The target is an Apple domain-containing protein from Aspergillus, and the sequence shown may be one domain of it. The site combines strand residues, both hydrophobic and acidic, with neighbouring glycine-rich loops. The binder is a 115-residue nanobody.

Target: MLFTTSLLHLAAIFCSLTLATASADCLSELTYNEFASFNGAPITFKYGLLNATACGQYCERVKGCQAWSYVEGGGECDLYSSPALSTTVIHQFAHGRCSDSPVEQN

Starting binder: QVQLQESGGGLVQAGGSLRLSCAASGSIDSLARMTWYRQAPGKQREWVATMYFGGIIVYASSVEGRFTLSRDNAKNTVYLQMNSLKPEDTAVYYCNLRQKGEEYWGQGTQVTVSS

This is the structural model for those sequences.
Amino acid sequence: MLFTTSLLHLAAIFCSLTLATASADCLSELTYNEFASFNGAPITFKYGLLNATACGQYCERVKGCQAWSYVEGGGECDLYSSPALSTTVIHQFAHGRCSDSPVEQN
Amino acid sequence: QVQLQESGGGLVQAGGSLRLSCAASGSIDSLARMTWYRQAPGKQREWVATMYFGGIIVYASSVEGRFTLSRDNAKNTVYLQMNSLKPEDTAVYYCNLRQKGEEYWGQGTQVTVSS
């Protein structure tokens, strides 16, 4: 009786850990010194992030985030649900996209 | 709280000009980000231009060279000067302001460009 209870608790912990490790990787395509344009408004945003890496990590934590943009100065991080339309060189910006597409990878 | 009031929309012939205004009911600080979006009937909302804090301005490729974004801090107003207008520019134009982690939208102003 005690051994069956232990197996159920282990299964619950394992399921929780696997869900946590399935988070998107939004840092592998981090690109500095580029402005990325997006067609729509961001799904959410945050100010005061220390660097572009923190912005990509924020995107990893937000459901539906597929791409992100970061601008120096105010530390603005914008999150998007779709890939960028185009990019251009501007030193104050960085951007990236998430690589967790279940169908395609870059 | 900030409230946004857009104005300056209307009917204009192709090749004409309009200036849109977005007046804020509070002060726009140096950390404010100001964006114009537009939405044509049956289409998704489209980004037009953004002014980031520190004066960086970026435009959508479809309007670059024709539209100019500017700000008058004394009047708490942001302007979109639209020159060489095309029928494809016909849309409702929305002003968006982000300040101190808050986001504000105007009600929209109609721009109609006839051929």
């Amino acid at each position: 009786m005690l051994f069956t209870t232990s197996l159920l608790h282990l299964a619950a912990i394992f399921c929780s850990l696997t869900l946590a490790t399935a988070s998107a990787d939004c840092l592998s395509e981090l690109t500095y010194n580029e402005f990325a344009s997006f067609n729509g408004a961001p799904i959410t945003f945050k100010y005061g992030l220390l660097n572009a890496t923190a912005c990509g990590q924020y995107c990893e934590r937000v459901k539906g985030c597929q791409a992100w943009s970061y601008v120096e100065g105010g530390g603005e991080c914008d999150l998007y649900s779709s890939p960028a339309l185009s990019t251009t060189v501007i030193h104050q910006f960085a951007h990236g996209r998430c690589s967790d597409s279940p169908v395609e990878q870059n | 709280q900030v409230q946004l009031q857009e104005s300056g929309g209307g009917l204009v012939q192709a090749g004409g000009s309009l200036r849109l205004s977005c007046a804020a009911s509070g002060s726009i600080d140096s950390l404010a980000r100001m964006t114009w979006y537009r939405q044509a009937p049956g289409k998704q909302r489209e980004w037009v231009a953004t002014m980031y804090f520190g004066g960086i301005i970026v435009y959508a490729s479809s309007v670059e060279g024709r539209f100019t974004l500017s700000r008058d801090n004394a009047k708490n107003t942001v302007y979109l000067q639209m020159n060489s207008l095309k029928p494809e520019d016909t849309a409702v134009y929305y002003c968006n302001l982000r300040q101190k982690g808050e986001e504000y939208w105007g009600q929209g102003t109609q721009v109609t460009v006839s051929s």

Numbering runs sequentially along each chain rather than following an antibody scheme. All structures and binding effects here come from computation, not experiment. Mutations are always in the binder, and each variant is built on and compared with the template, the best design so far.

## Variant 1: Y52D

Y52, in CDR2, packs against target F35, V71 and F93. Should the binder carry Y52D, its predicted affinity falls sharply. No reliable pose emerges, probably because a short, charged side chain cannot cover this hydrophobic patch.

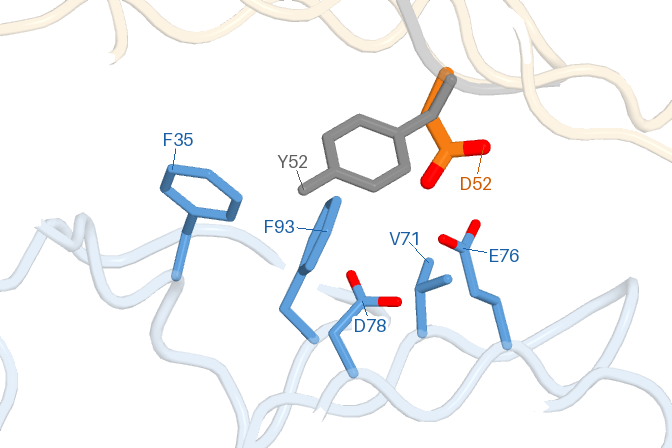
Y52D near target F35, V71 and F93, with the old side chain gray, the new one orange and target residues blue. Throughout, dashed lines are the polar contacts of just the one model drawn; only those that persist from model to model count as bonds in the text.

## Variant 2: V58I

Next is V58I, where the CDR2 valine rests on target F35. It hurts predicted binding badly, and the binder's placement becomes uncertain. Isoleucine adds only one carbon, so the fit may be tight, though the contacts do not establish this.

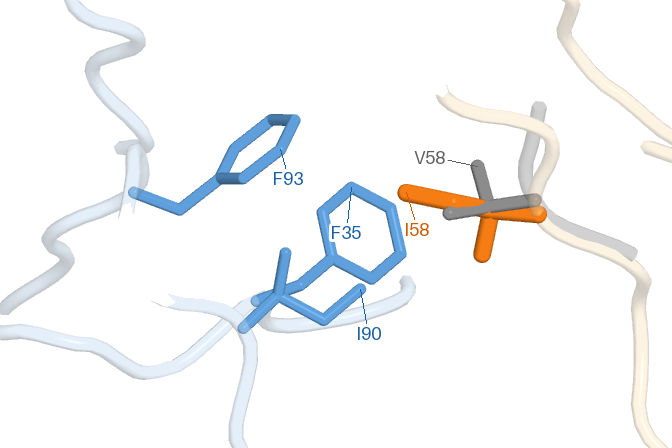
V58I near target F35, I90 and F93.

## Variant 3: F53H and I56S

In CDR2, F53 lies against target G73 and G74, and I56 against target Q92 and F93. F53H with I56S disfavors binding in the model, leaving no dependable pose. Both reduce hydrophobic surface, and either could be responsible.

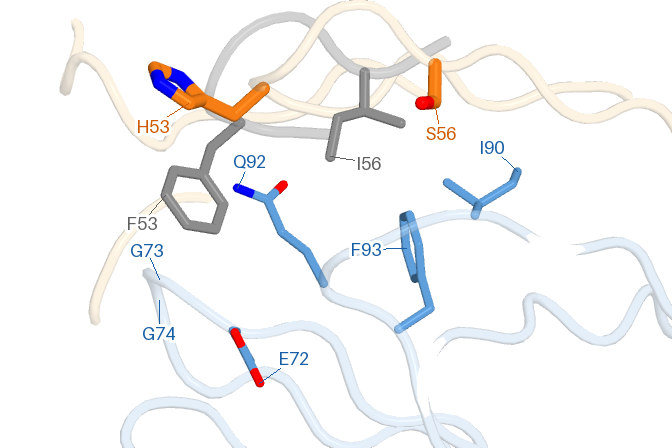
F53H and I56S near target G73, G74, Q92 and F93.

## Variant 4: Y52R

Y52R replaces the ring that covers target F35, V71 and F93. With it, computed affinity drops steeply and the complex is poorly defined. Both charges now fare badly here, suggesting that the patch needs an uncharged, probably aromatic partner.

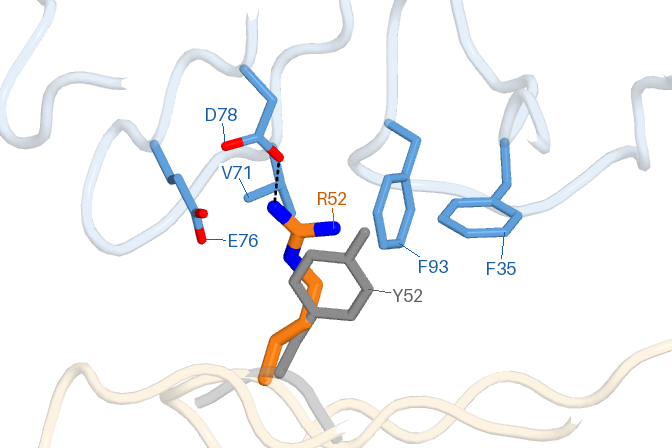
Y52R near target F35, V71, E76, D78 and F93.

## Variant 5: F53S and R98Y

Consider F53S with R98Y. F53 touches target G73 and G74, while R98, in CDR3, packs against target P42 and F45, hydrogen-bonds to the backbone of target Y47 and forms salt bridges with target E76 and D78. The pair hurts predicted binding and yields no trustworthy pose. Losing either the ring or the charge could explain this.

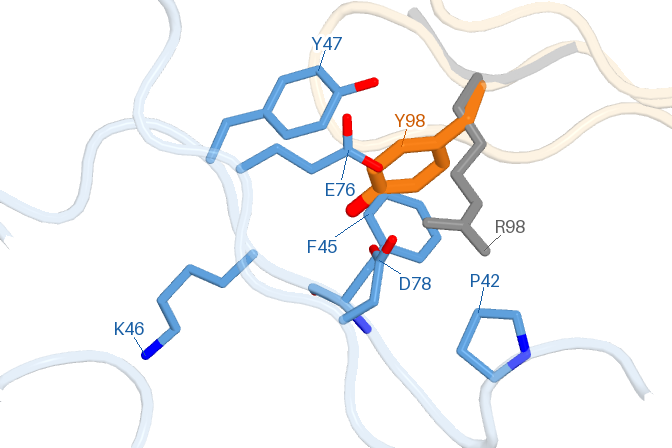
R98Y, laid onto the template's pose, near target F45, Y47, E76 and D78.

## Variant 6: R33T and Y52R

R33, in CDR1, forms salt bridges with target E76 and D78, and Y52 covers the hydrophobic patch. R33T with Y52R strongly disfavors modelled binding, and the pose is unresolved. Y52R alone already does this, so little can be said about R33T.

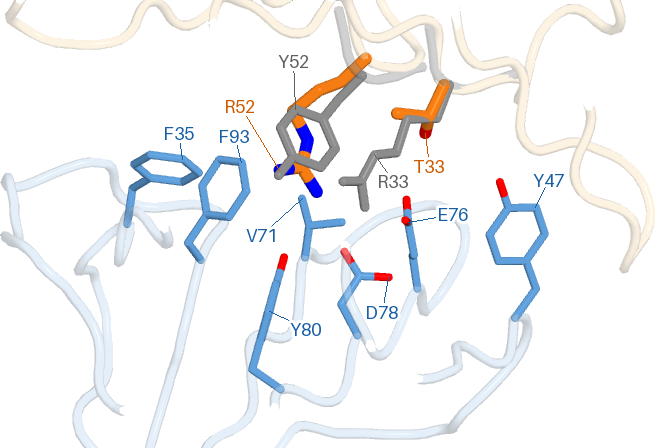
R33T and Y52R, laid onto the template's pose, near target F35, V71, E76, D78 and F93.

## Variant 7: F53L and R98E

F53L alters the contact with target G73 and G74, and R98E reverses the charge facing target E76 and D78. Should the binder carry both, its expected affinity falls, with no convincing pose. Repulsion between acids is plausible, but neither mutation is isolated.

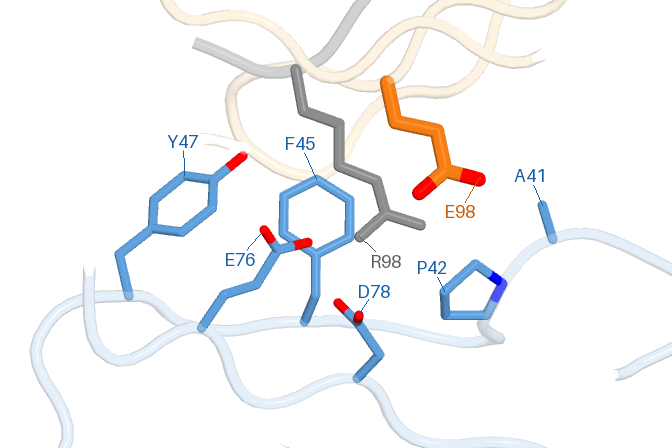
R98E near target F45, Y47, E76 and D78.

## Variant 8: G101Y

Now take G101Y, at a CDR3 glycine that only grazes target F45 and Y47. It leaves predicted binding about the same. The tyrosine finds no lasting contact, which probably explains the lack of benefit. Elsewhere, binder Y37 gains target G40, binder V58 gains target I90 and F93, and binder R98 loses target P42. The template is unchanged.

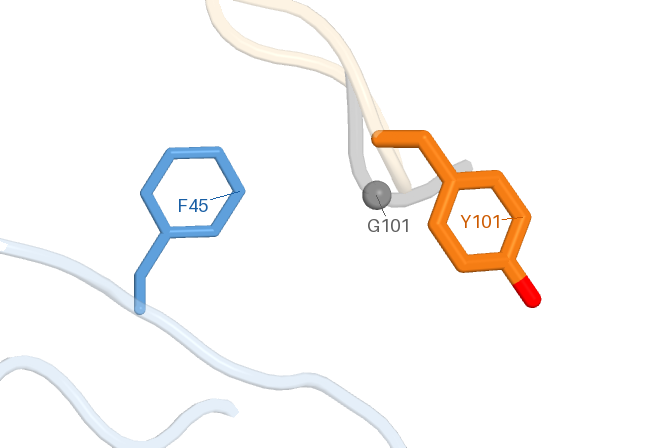
G101Y near target F45.

## Variant 9: F53M

F53M replaces the ring lying against target G73 and G74. This mutation favors binding in the model. Methionine touches only target G74, and binder R98 loses target P42. A flexible side chain may suit the glycine loop, but the contacts do not explain the gain. This variant becomes the template.

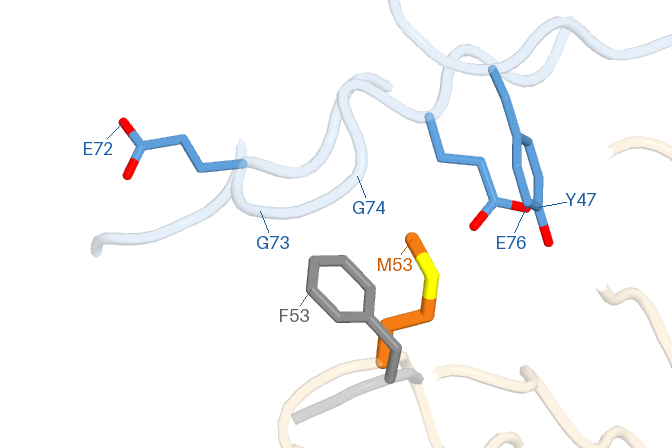
F53M near target G73, G74 and E76.

## Variant 10: I56Y

I56 packs against target Q92 and F93. With I56Y, predicted affinity falls sharply and the binder has no settled placement. The larger ring may not fit where a compact hydrophobic side chain does.

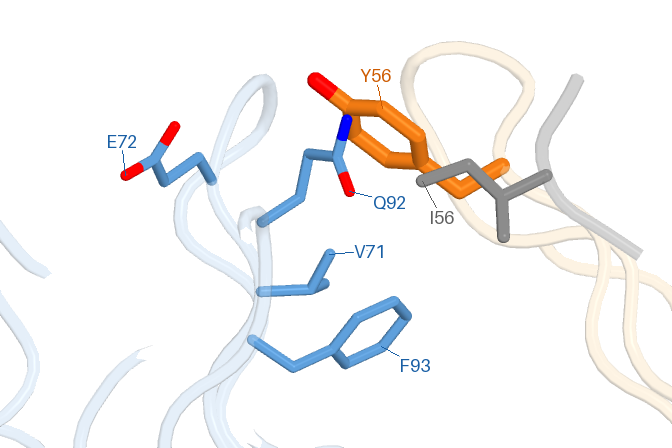
I56Y near target V71, Q92 and F93.

## Variant 11: G55R and I56Y

Next comes G55R with I56Y. G55, in CDR2, has no lasting target contact, while I56 meets target Q92 and F93. The pair greatly hurts computed binding and gives no reliable pose. I56Y alone is enough for that, so the effect of G55R is unclear.

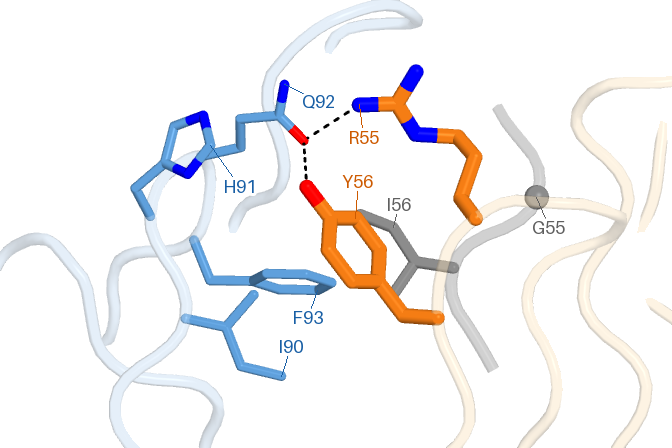
G55R and I56Y near target I90, Q92 and F93.

## Variant 12: G101F

G101F adds a ring at the glycine that brushes target F45 and Y47. It strongly disfavors predicted binding, and the pose is uncertain. Tyrosine is tolerated here on the earlier template, and the contacts do not explain the difference.

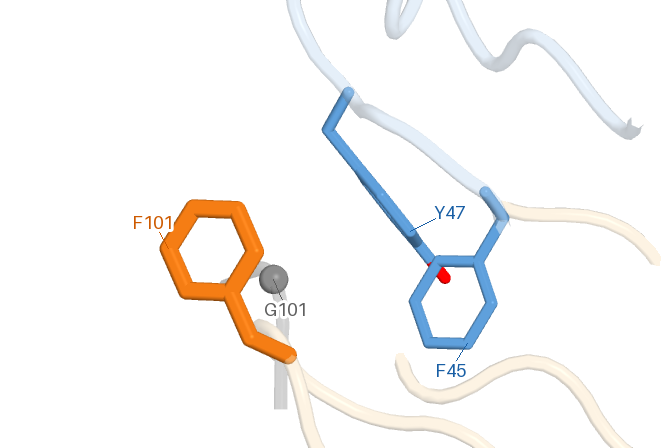
G101F near target F45 and Y47.

## Variant 13: R33V and I56Y

R33 packs against target E76 and pairs with the charges of target E76 and D78, while I56 touches target Q92 and F93. Should the binder carry R33V and I56Y, its modelled affinity drops steeply. No dependable pose appears, and I56Y likely masks whatever R33V does.

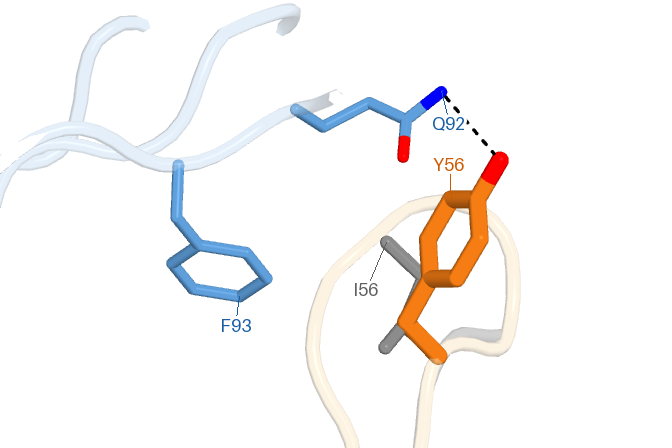
I56Y near target Q92 and F93.

## Variant 14: M34E and I56Y

Consider M34E with I56Y. M34, in CDR1, makes no consistent target contact, whereas I56 rests on target Q92 and F93. Together the mutations hurt predicted binding badly and leave the complex undefined. Again, I56Y could account for the whole loss.

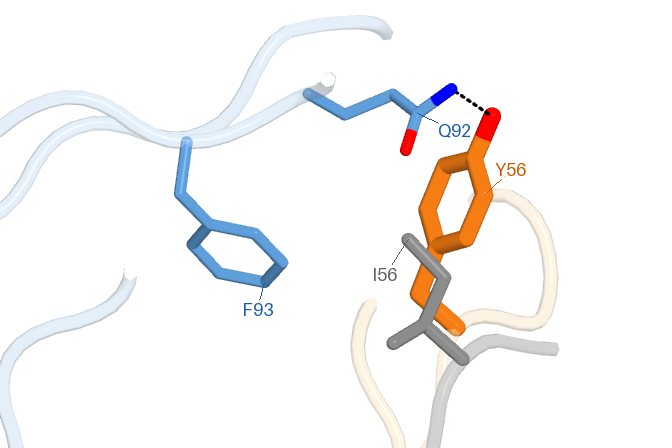
I56Y beside target Q92 and F93.

## Variant 15: R98Y

In this template, R98 packs against target F45 and Y47 and forms salt bridges with target E76 and D78. R98Y alone strongly disfavors computed binding, with no credible pose. Tyrosine could pack against the rings but cannot balance the acids, so the positive charge probably matters.

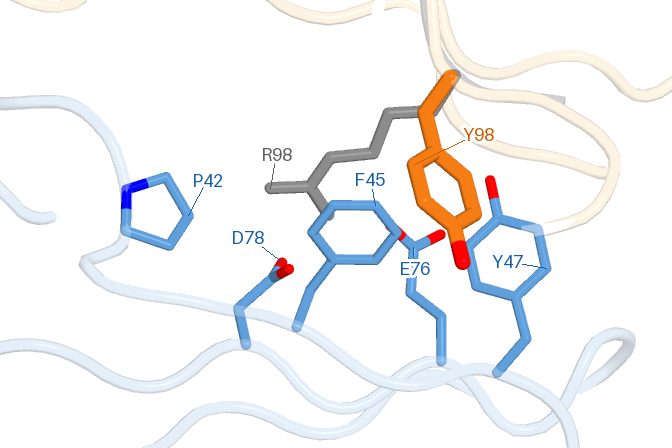
R98Y, laid onto the template's pose, near target F45, Y47, E76 and D78.

## Variant 16: M53F and G55R

M53 touches target G74, and G55 has no regular contact. With M53F and G55R, predicted affinity rises. The restored F53 packs against target V71, and R55 only brushes target Q92.

This variant differs from the start by G55R alone and beats a template that already beats the start, which points to the arginine. Its slight contact explains little, though it may steady CDR2 or complement the acidic site from a distance. This is the new template.

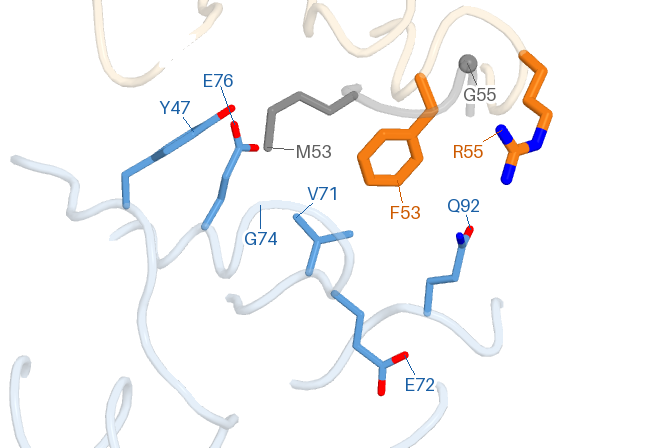
M53F and G55R near target V71, E72, G74 and Q92.

## Variant 17: R55A and R98A

Now take R55A with R98A. R55 grazes target Q92, while R98 packs against target F45 and forms a salt bridge with target D78. The pair severely hurts predicted binding, and no clear pose remains. Losing R98 is a likely cause given variant 15, but R55A may contribute.

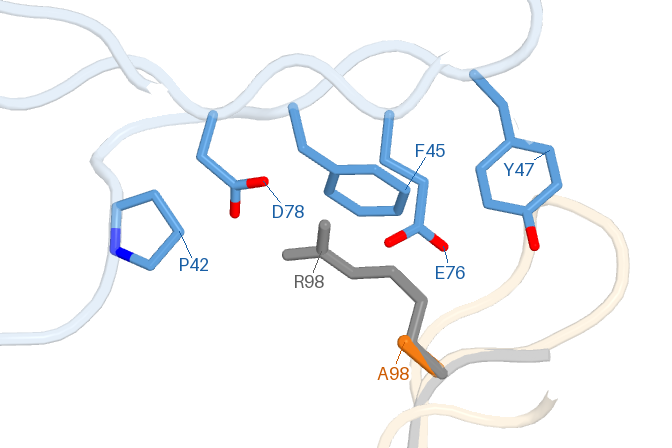
R98A, laid onto the template's pose, near target F45, E76 and D78.

## Variant 18: R33V

R33 lies against target E76 and forms salt bridges with target E76 and D78. R33V on its own favors modelled binding. Valine gives up the salt bridges but still packs against target E76. Binder F53 gains target G74 and E76, binder W47 adds a hydrogen bond to the backbone at target N39, and binder Y52 loses target F35.

Binder R98 may be enough to satisfy the acids, and a smaller residue at 33 may let F53 settle closer. This variant becomes the template.

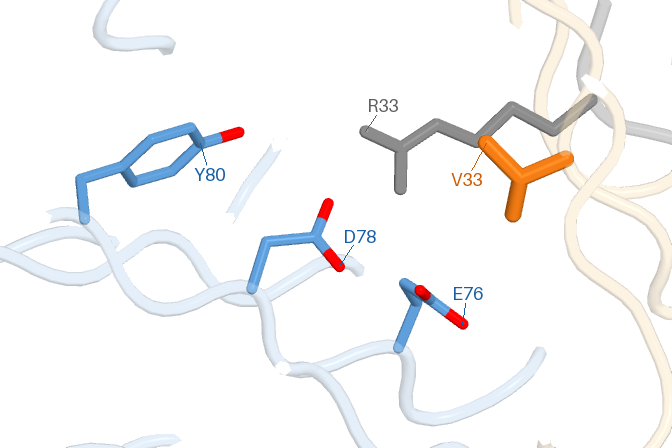
R33V near target E76, D78 and Y80.

## Variant 19: Y52R and R55E

Y52 now packs against target V71 and F93, and R55 just reaches target G73. Should the binder carry Y52R and R55E, its predicted affinity falls sharply, without a reliable pose. Y52R is similarly damaging alone on the starting design, so R55E cannot be judged.

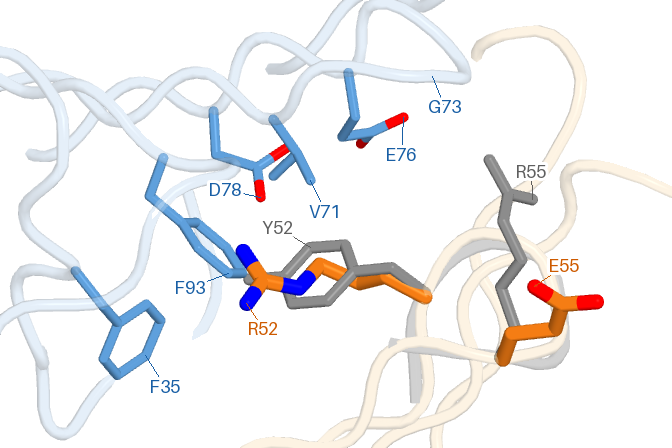
Y52R and R55E, laid onto the template's pose, near target V71, G73 and F93.

## What the target wants

The best design is variant 18, which carries R33V and G55R. It is predicted to bind far better than the start, with a confidently modelled interface.

Final binder: QVQLQESGGGLVQAGGSLRLSCAASGSIDSLAVMTWYRQAPGKQREWVATMYFGRIIVYASSVEGRFTLSRDNAKNTVYLQMNSLKPEDTAVYYCNLRQKGEEYWGQGTQVTVSS

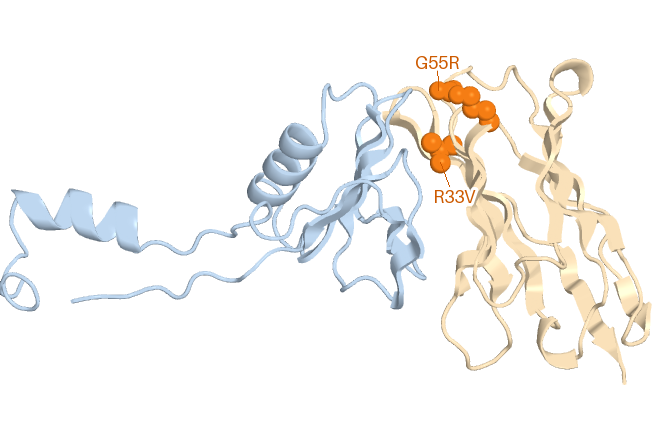
The final complex, with the target pale blue, the binder pale orange and the side chains that differ from the start as orange spheres.

The predictions favor a closely fitted hydrophobic CDR2: aromatic Y52 on target V71 and F93, compact I56 on target Q92 and F93, and small V58 on target F35 and F93. Binder position 53 accepts phenylalanine or methionine against the glycine loop. Arginine is favored at 55, although it has no steady contact in the final model.

At binder position 98, the predictions favor arginine, which packs against target P42 and F45 and pairs with target E76 and D78. Beside those same acids, valine does better than arginine at 33, so not every salt bridge is worth keeping.

Binder framework residues Y37, E46, W47 and W105 cover the target stretch from F35 to A41, while binder L31 and E103 meet target Y47 and F45, respectively. None of these binder positions is varied, so their preferences are unknown.

The predictions argue against a charge at binder position 52, extra bulk at 56 or 58, and loss of the arginine at 98. An aromatic ring at 101 brings no predicted benefit and can be costly.